# Editing a minibinder against an XRE family regulator

How does a small helical protein cover a patch of greasy side chains interspersed with charges? That is the problem posed by this site on a bacterial XRE family transcriptional regulator, where methionine, valine and isoleucine lie beside aspartate and arginine.

Target sequence: MAVSYRKLWKLLIDKDMKKKDLRLSSRISTNALAKLGKNERVTTDVIDKICCALNCDVGDIMEIVDEEQNNTVQGGAVDEHRPS

Starting binder: DDDDDDNDNADLIDLLALAYHQLVKLEKKVKDPKDKKEIKKAEKAFEKVYKNPKDVKAIKKLFNRIIKIIKKIKK

Structure prediction before any mutation:
């Protein structure tokens, strides 16, 4: 089983939000944001922070998928912001 | 007490528990008895799945069921 954050990226687009806006409003780390973009698992603390920031539920930002759907390599947005 | 070291299942169980907690919070606001009954059924299903956390398919099924219930009620 794997996870997909495709719903999150669509939600950000609908809200006219960039990944930076999500990171600042949810107060997640840049490492957590990078994992989301790679469809890697993050802690439930990260998920909860996003849900609170977007006023949504876990099912609005992610789904549990079969491993064959894990071919998706993009989070749906281009992001070059990185802290130094 | 099914305490397991499987990291893949631990993450999925944690996600299911988060969805469950959101469902429990929603139950407090719900007035419609049909919706309350549906929530109660999902909560009972959660207890069974939580006791047998190695059944990844059951975890996925219940997670999807809970998020559908929440979305239906909150709209």

All structures and outcomes here are computed, with no experiment behind them. The binder meets the target through helices 1 and 3, and each variant is made from the running best.

## Tyrosine in place of Leu15

True or false: this variant outperforms the starting design.

Prediction: True, and it becomes the running best. On helix 1, leucine rests against only the target's Met62. Tyrosine also reaches target Val3, Arg41, Thr44 and Ile47, and hydrogen-bonds to the backbone of Val42. Its ring and hydroxyl seem suited to this partly polar surface.

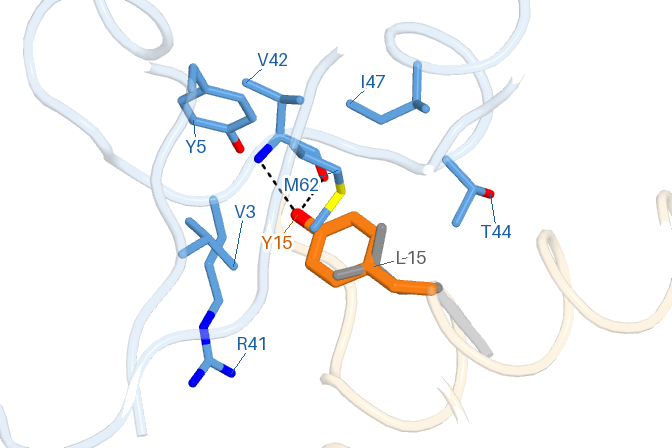
Tyrosine (orange) in place of Leu15 (gray), with target residues including Val42, Ile47 and Met62 (blue). Each close-up shows one of several predicted models, with close polar atoms joined by dashes; the discussion ignores those that don't recur across predictions.

## Proline in place of Asp14, methionine in place of Lys57, arginine in place of Lys60

Do these edits cost any binding?

Prediction: Yes, binding weakens. On helix 3, Met57 settles against target Met1, and Arg60 adds a hydrogen bond to the backbone of target Ile64. Proline may outweigh both by straining helix 1.

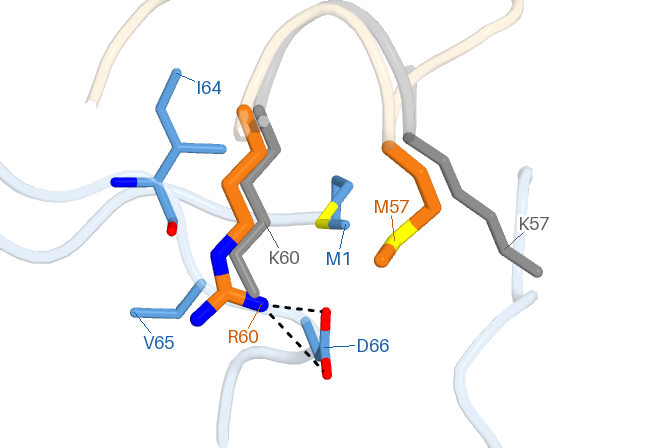
Arginine in place of Lys60 and methionine in place of Lys57, with target Met1, Ile64 and Asp66.

## Proline in place of Val56

Does this variant retain less affinity than the running best?

Prediction: No, about the same, and it is set aside. Either residue touches target Met1 from helix 3. Elsewhere, the binder gains contact with target Arg41 and loses some with Met62.

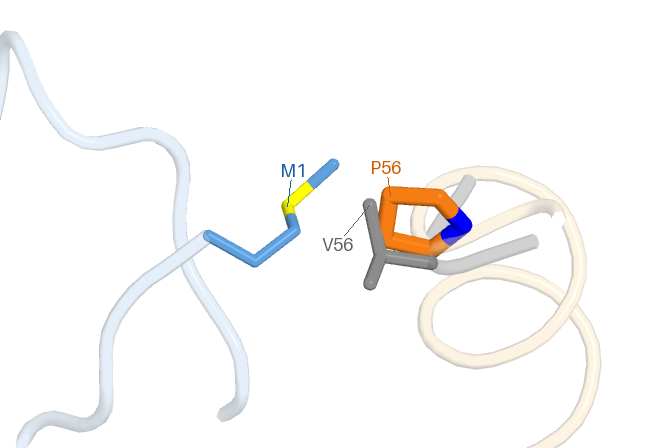
Proline in place of Val56, beside target Met1.

## Leucine in place of both Asn9 and Ala19, methionine in place of Lys57

Suppose these edits are introduced: what happens to binding?

Prediction: It probably weakens. Leu19 meets target Val58, but Leu9 gives up asparagine's contact with target Arg41, and Met57 finds no steady partner. The binder's Tyr15 also loses target Val3 and Arg41, which new salt bridges to Arg41 apparently cannot offset.

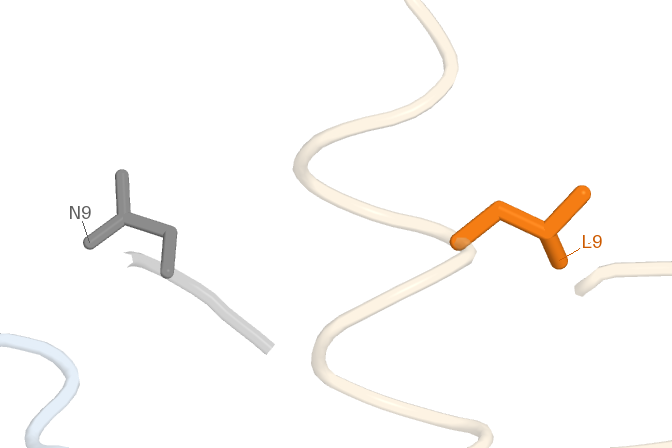
Leucine in place of Asn9, with the old binder laid onto the new pose.

## Threonine in place of Ile67, glutamine in place of Lys75

True or false: this variant outperforms the running best.

Prediction: True, and both edits carry forward. Thr67 on helix 3 lies against target Gly59, as isoleucine does, while neither residue at the binder's last position holds a contact. The contacts do not explain the gain.

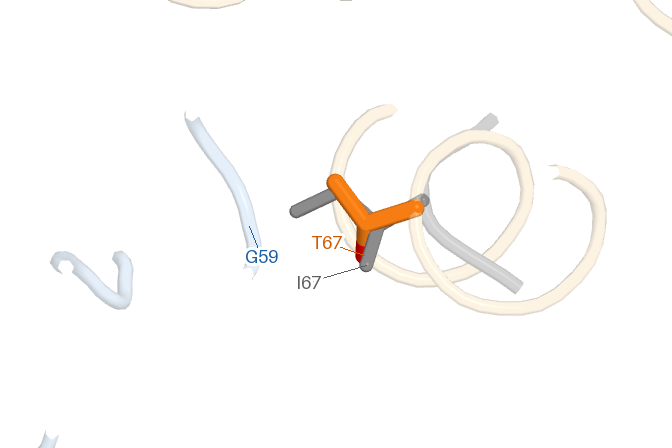
Threonine in place of Ile67, beside target Gly59.

## Leucine in place of Asn9, lysine in place of Phe63

Does this pair cost any binding?

Prediction: Yes, a great deal, and the binder cannot be placed reliably. In the running best, Asn9 contacts target Lys35 and Arg41, while Phe63 on helix 3 covers target Val58, Met62 and Ile64. Putting a charge on that greasy patch is the likelier culprit, though neither edit is tested alone.

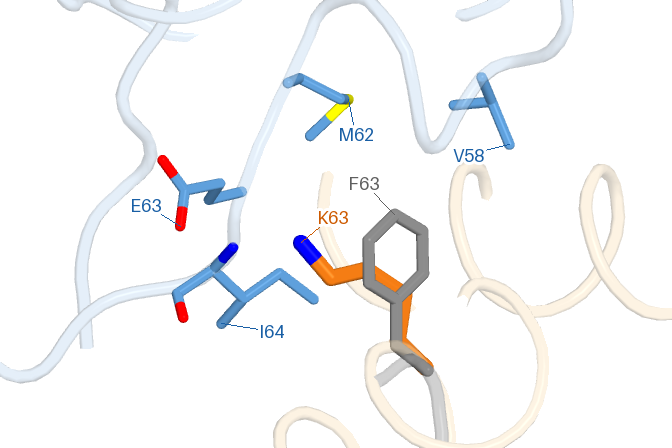
Lysine in place of Phe63, laid onto the earlier pose beside target Val58, Met62 and Ile64.

## Histidine in place of Asp4, glutamate in place of Thr67, phenylalanine in place of Lys74

Does this variant retain less affinity?

Prediction: Yes, far less, and no trustworthy arrangement emerges. Asp4, in a loop, has no steady contact to lose. Glutamate would bring negative charge to target Gly59, next to Asp60, while phenylalanine removes the salt bridge to target Asp57. Both may hurt.

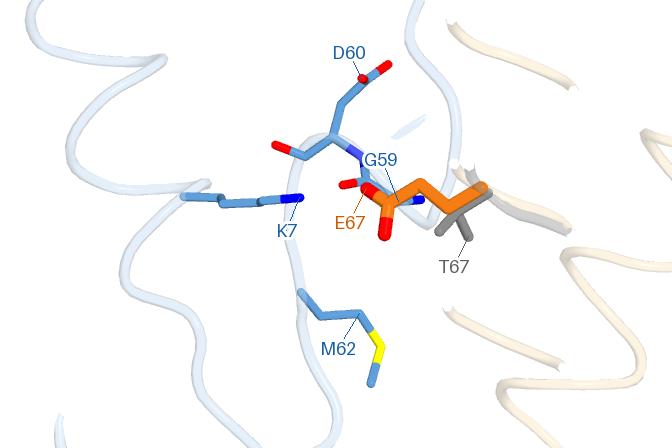
Glutamate in place of Thr67, laid onto the earlier pose near target Gly59 and Asp60.

## Arginine in place of Lys25

Suppose this edit is made: how does binding respond?

Prediction: Probably with little change, so lysine stays. Both side chains are positive, and neither engages the target from this helix 1 position.

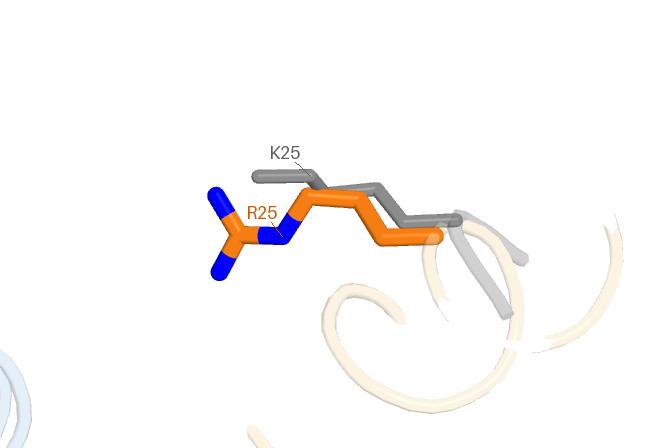
Arginine in place of Lys25, with no target residue nearby.

## Tyrosine in place of Lys74

True or false: this variant binds better than the running best.

Prediction: False, it underperforms. Lysine, near the end of helix 3, forms a salt bridge with target Asp57, which tyrosine only grazes. Losing that charge pair probably explains the decline, although the binder's Asn9 also loses its hydrogen bond to target Lys35.

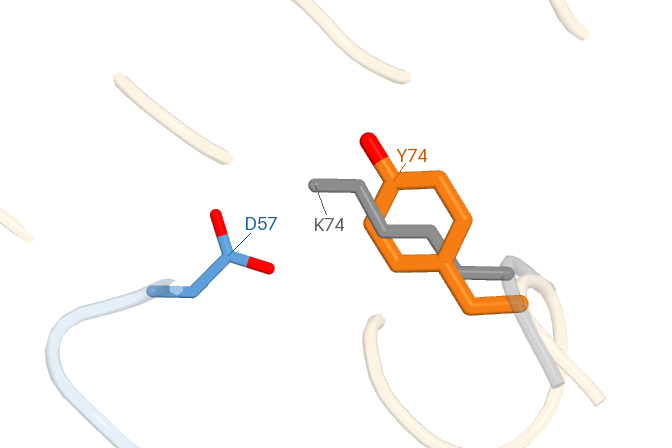
Tyrosine in place of Lys74, beside target Asp57.

## Arginine in place of Lys60

Does this edit cost anything on its own?

Prediction: No, binding holds, though the edit is not kept. Arginine preserves the contacts with target Met1 and Ile64 but drops the salt bridge to Asp66, suggesting that this bridge is dispensable.

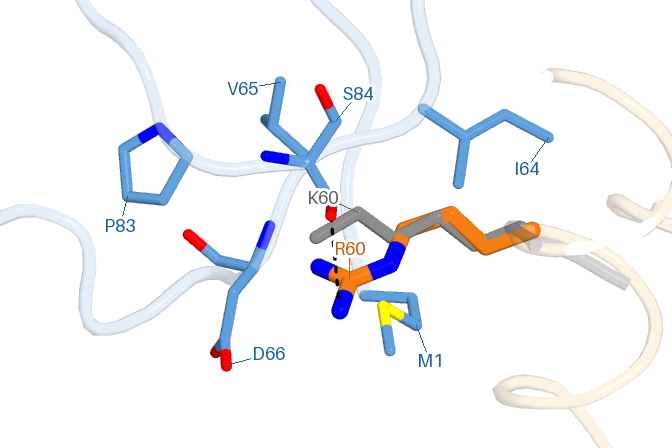
Arginine in place of Lys60, with target Met1, Ile64 and Asp66.

## Isoleucine in place of Leu12, asparagine in place of Gln22

Do these helix 1 edits leave less affinity?

Prediction: Yes, they do. Ile12 keeps leucine's contacts with target Met1, Arg41 and Ile64. Asn22 still touches target Asp57 but loses Val58, including a hydrogen bond to its backbone. One carbon shorter than glutamine, asparagine may lack the reach.

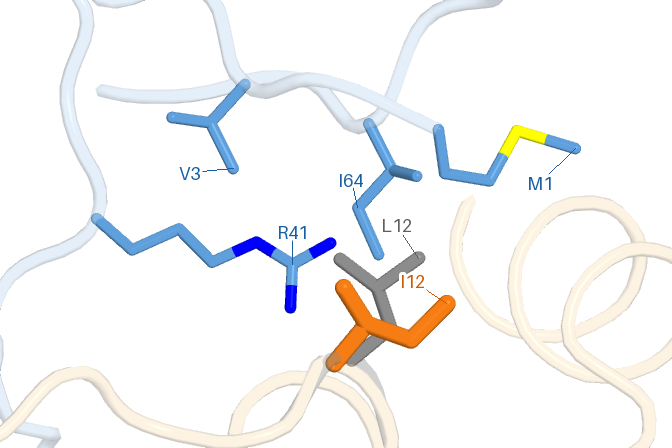
Isoleucine in place of Leu12, with target Met1, Arg41 and Ile64.

## Histidine in place of Asn9, methionine in place of Lys57, arginine in place of Lys72

Suppose all three go in: what happens to binding?

Prediction: It likely improves, making this the running best. Met57 lies against target Met1, which lysine only brushes. His9 loses the hydrogen bond to target Lys35 and merely skims Arg41, while Arg72 on helix 3 has no steady partner. Methionine packing may help, but that edit also appears in two losing variants, so credit remains uncertain.

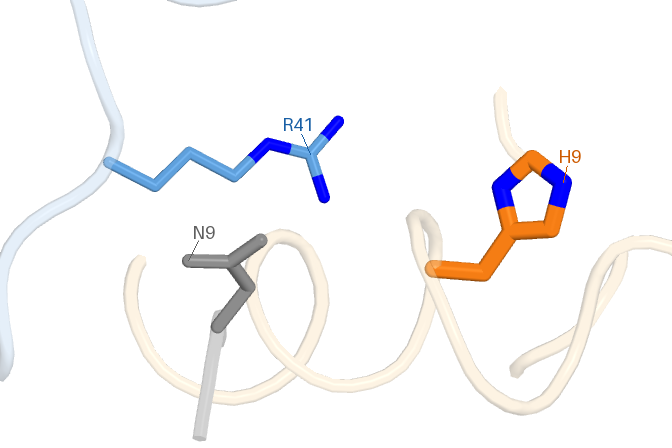
Histidine in place of Asn9 near target Arg41, with the old binder laid onto the new pose.

## Phenylalanine in place of Leu12, tyrosine in place of Ile70

True or false: this variant beats the running best.

Prediction: False, it falls behind. Phe12 adds target Ala2 and Val3 to leucine's contacts, and Tyr70 on helix 3 meets target Asp57 as isoleucine does. The broader contact leaves the loss unexplained.

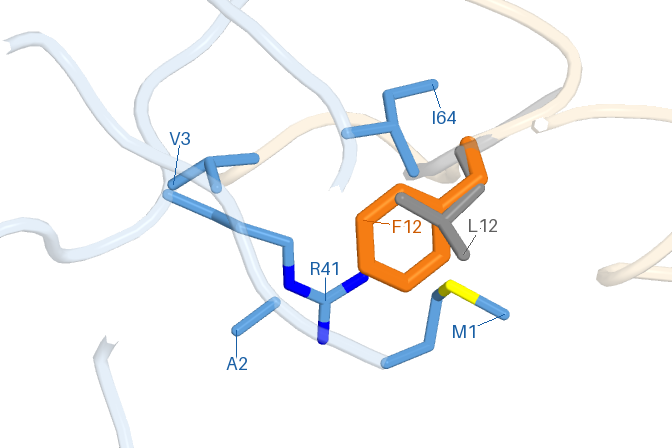
Phenylalanine in place of Leu12, with target Met1, Ala2, Val3, Arg41 and Ile64.

## Aspartate in place of His9, tryptophan in place of Asp11, isoleucine in place of Tyr15

Is there a cost in binding?

Prediction: No, it holds, and the running best stays. The pose shifts, Asp9 has no steady contact, and Ile15 keeps only target Met62. Trp11, however, covers target Val3, Arg41 and Met62 and takes over the hydrogen bond to Val42's backbone. A ring one helical turn away apparently stands in for tyrosine.

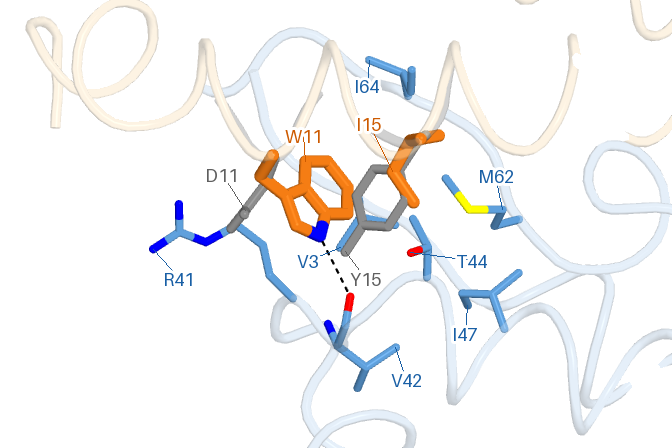
Isoleucine in place of Tyr15 and tryptophan in place of Asp11, with target Val3, Val42 and Met62.

## Leucine in place of Lys36

Does this variant retain less affinity?

Prediction: No, about the same, and it is not adopted. The position lies on helix 2, where neither residue makes lasting contact with the target.

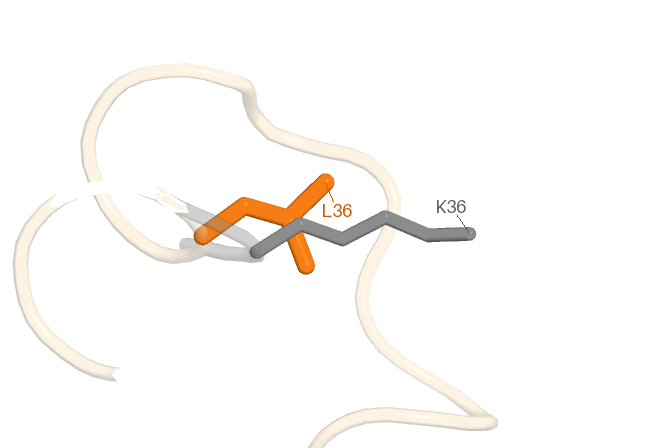
Leucine in place of Lys36, with no target residue nearby.

## Alanine in place of Leu16, arginine in place of Lys60

Suppose both edits are made: does binding change?

Prediction: Probably very little, so neither carries forward. Position 16 on helix 1 has no steady target partner either way. Arg60 keeps lysine's contacts and adds a hydrogen bond to the backbone of target Ile64, without evident benefit.

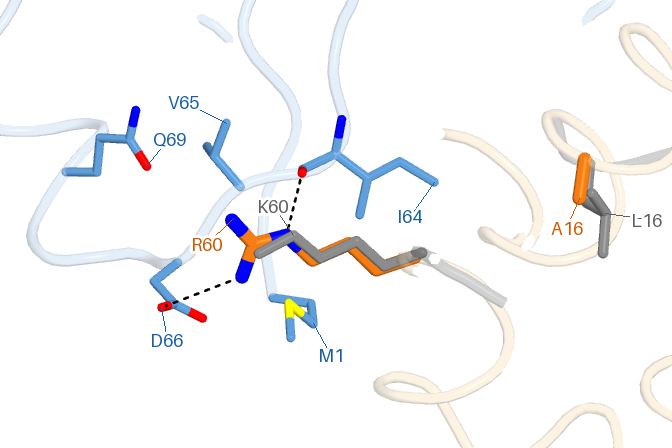
Arginine in place of Lys60 and alanine in place of Leu16, with target Met1, Ile64 and Asp66.

## Glutamate in place of Asp11, proline in place of Asp14, arginine in place of Lys25

True or false: this variant outperforms the running best.

Prediction: False, it underperforms. Positions 11 and 14 still only graze target Arg41 and Thr44 respectively, and Arg25 remains unengaged. The binder's Leu12 loses target Ile64, perhaps because proline, lacking a backbone hydrogen-bond donor, distorts helix 1.

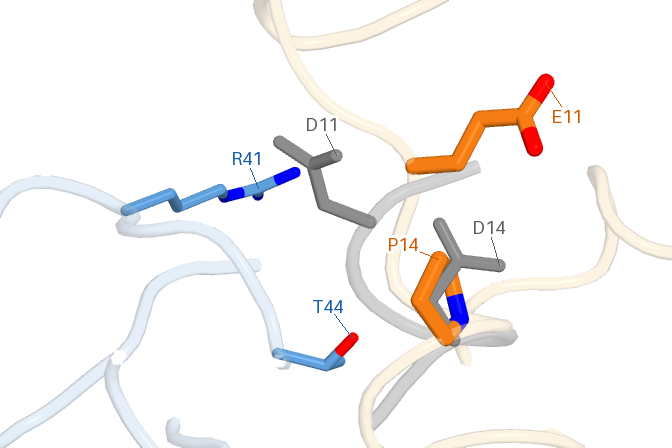
Glutamate in place of Asp11 and proline in place of Asp14, with target Arg41 and Thr44.

## Isoleucine in place of Leu12, methionine in place of Phe63, arginine in place of Lys74

Do these edits cost any binding?

Prediction: Yes, it weakens. Arg74 preserves the salt bridge to target Asp57, but Ile12 loses target Met1 and Arg41, and Met63 loses target Val58. Thinner hydrophobic coverage plausibly outweighs new polar contacts elsewhere.

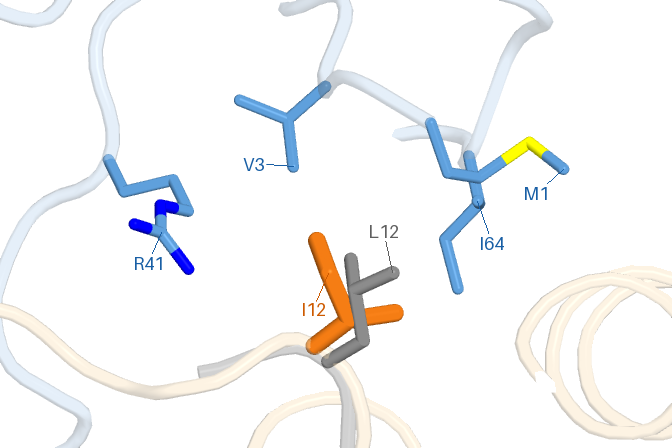
Isoleucine in place of Leu12, with target Met1, Val3, Arg41 and Ile64.

## What this target wants from a binder

The overall best carries His9, Tyr15, Met57, Thr67, Arg72 and Gln75. It is predicted to bind far better than the start, with a confidently modelled interface.

Final sequence: DDDDDDNDHADLIDYLALAYHQLVKLEKKVKDPKDKKEIKKAEKAFEKVYKNPKDVMAIKKLFNRITKIIKRIKQ

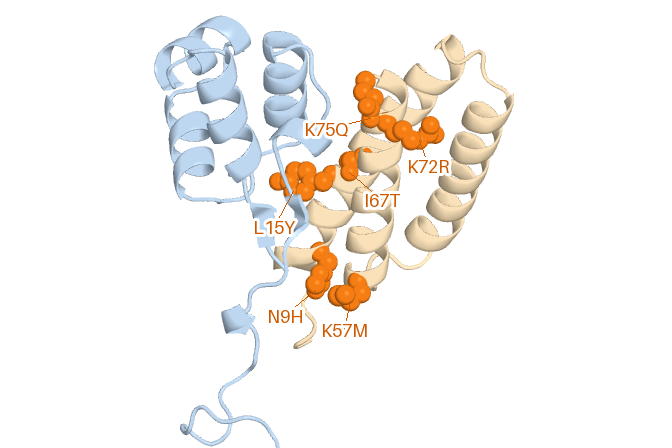
The final complex, with the target pale blue, the binder pale orange and the changed side chains as orange spheres.

On helix 1, the predictions favor an aromatic residue that can hydrogen-bond to the backbone of target Val42, as Tyr15 does. Leu12 and Leu18 supply hydrophobic packing, and Gln22 is long enough to reach the backbone of target Val58.

On helix 3, they favor Phe63 over target Val58 and Ile64, and a positive charge at position 74 for target Asp57. The binder's Val56, Met57 and Lys60 gather around target Met1, and Thr67 sits against target Gly59, though Met57 and Thr67 are never tested alone.

The predictions argue against replacing Lys74 with an aromatic residue. Less certainly, because the edits come in groups, they disfavor proline at binder position 14, lysine at 63, glutamate at 67, a shorter side chain at 22, and isoleucine or phenylalanine at 12.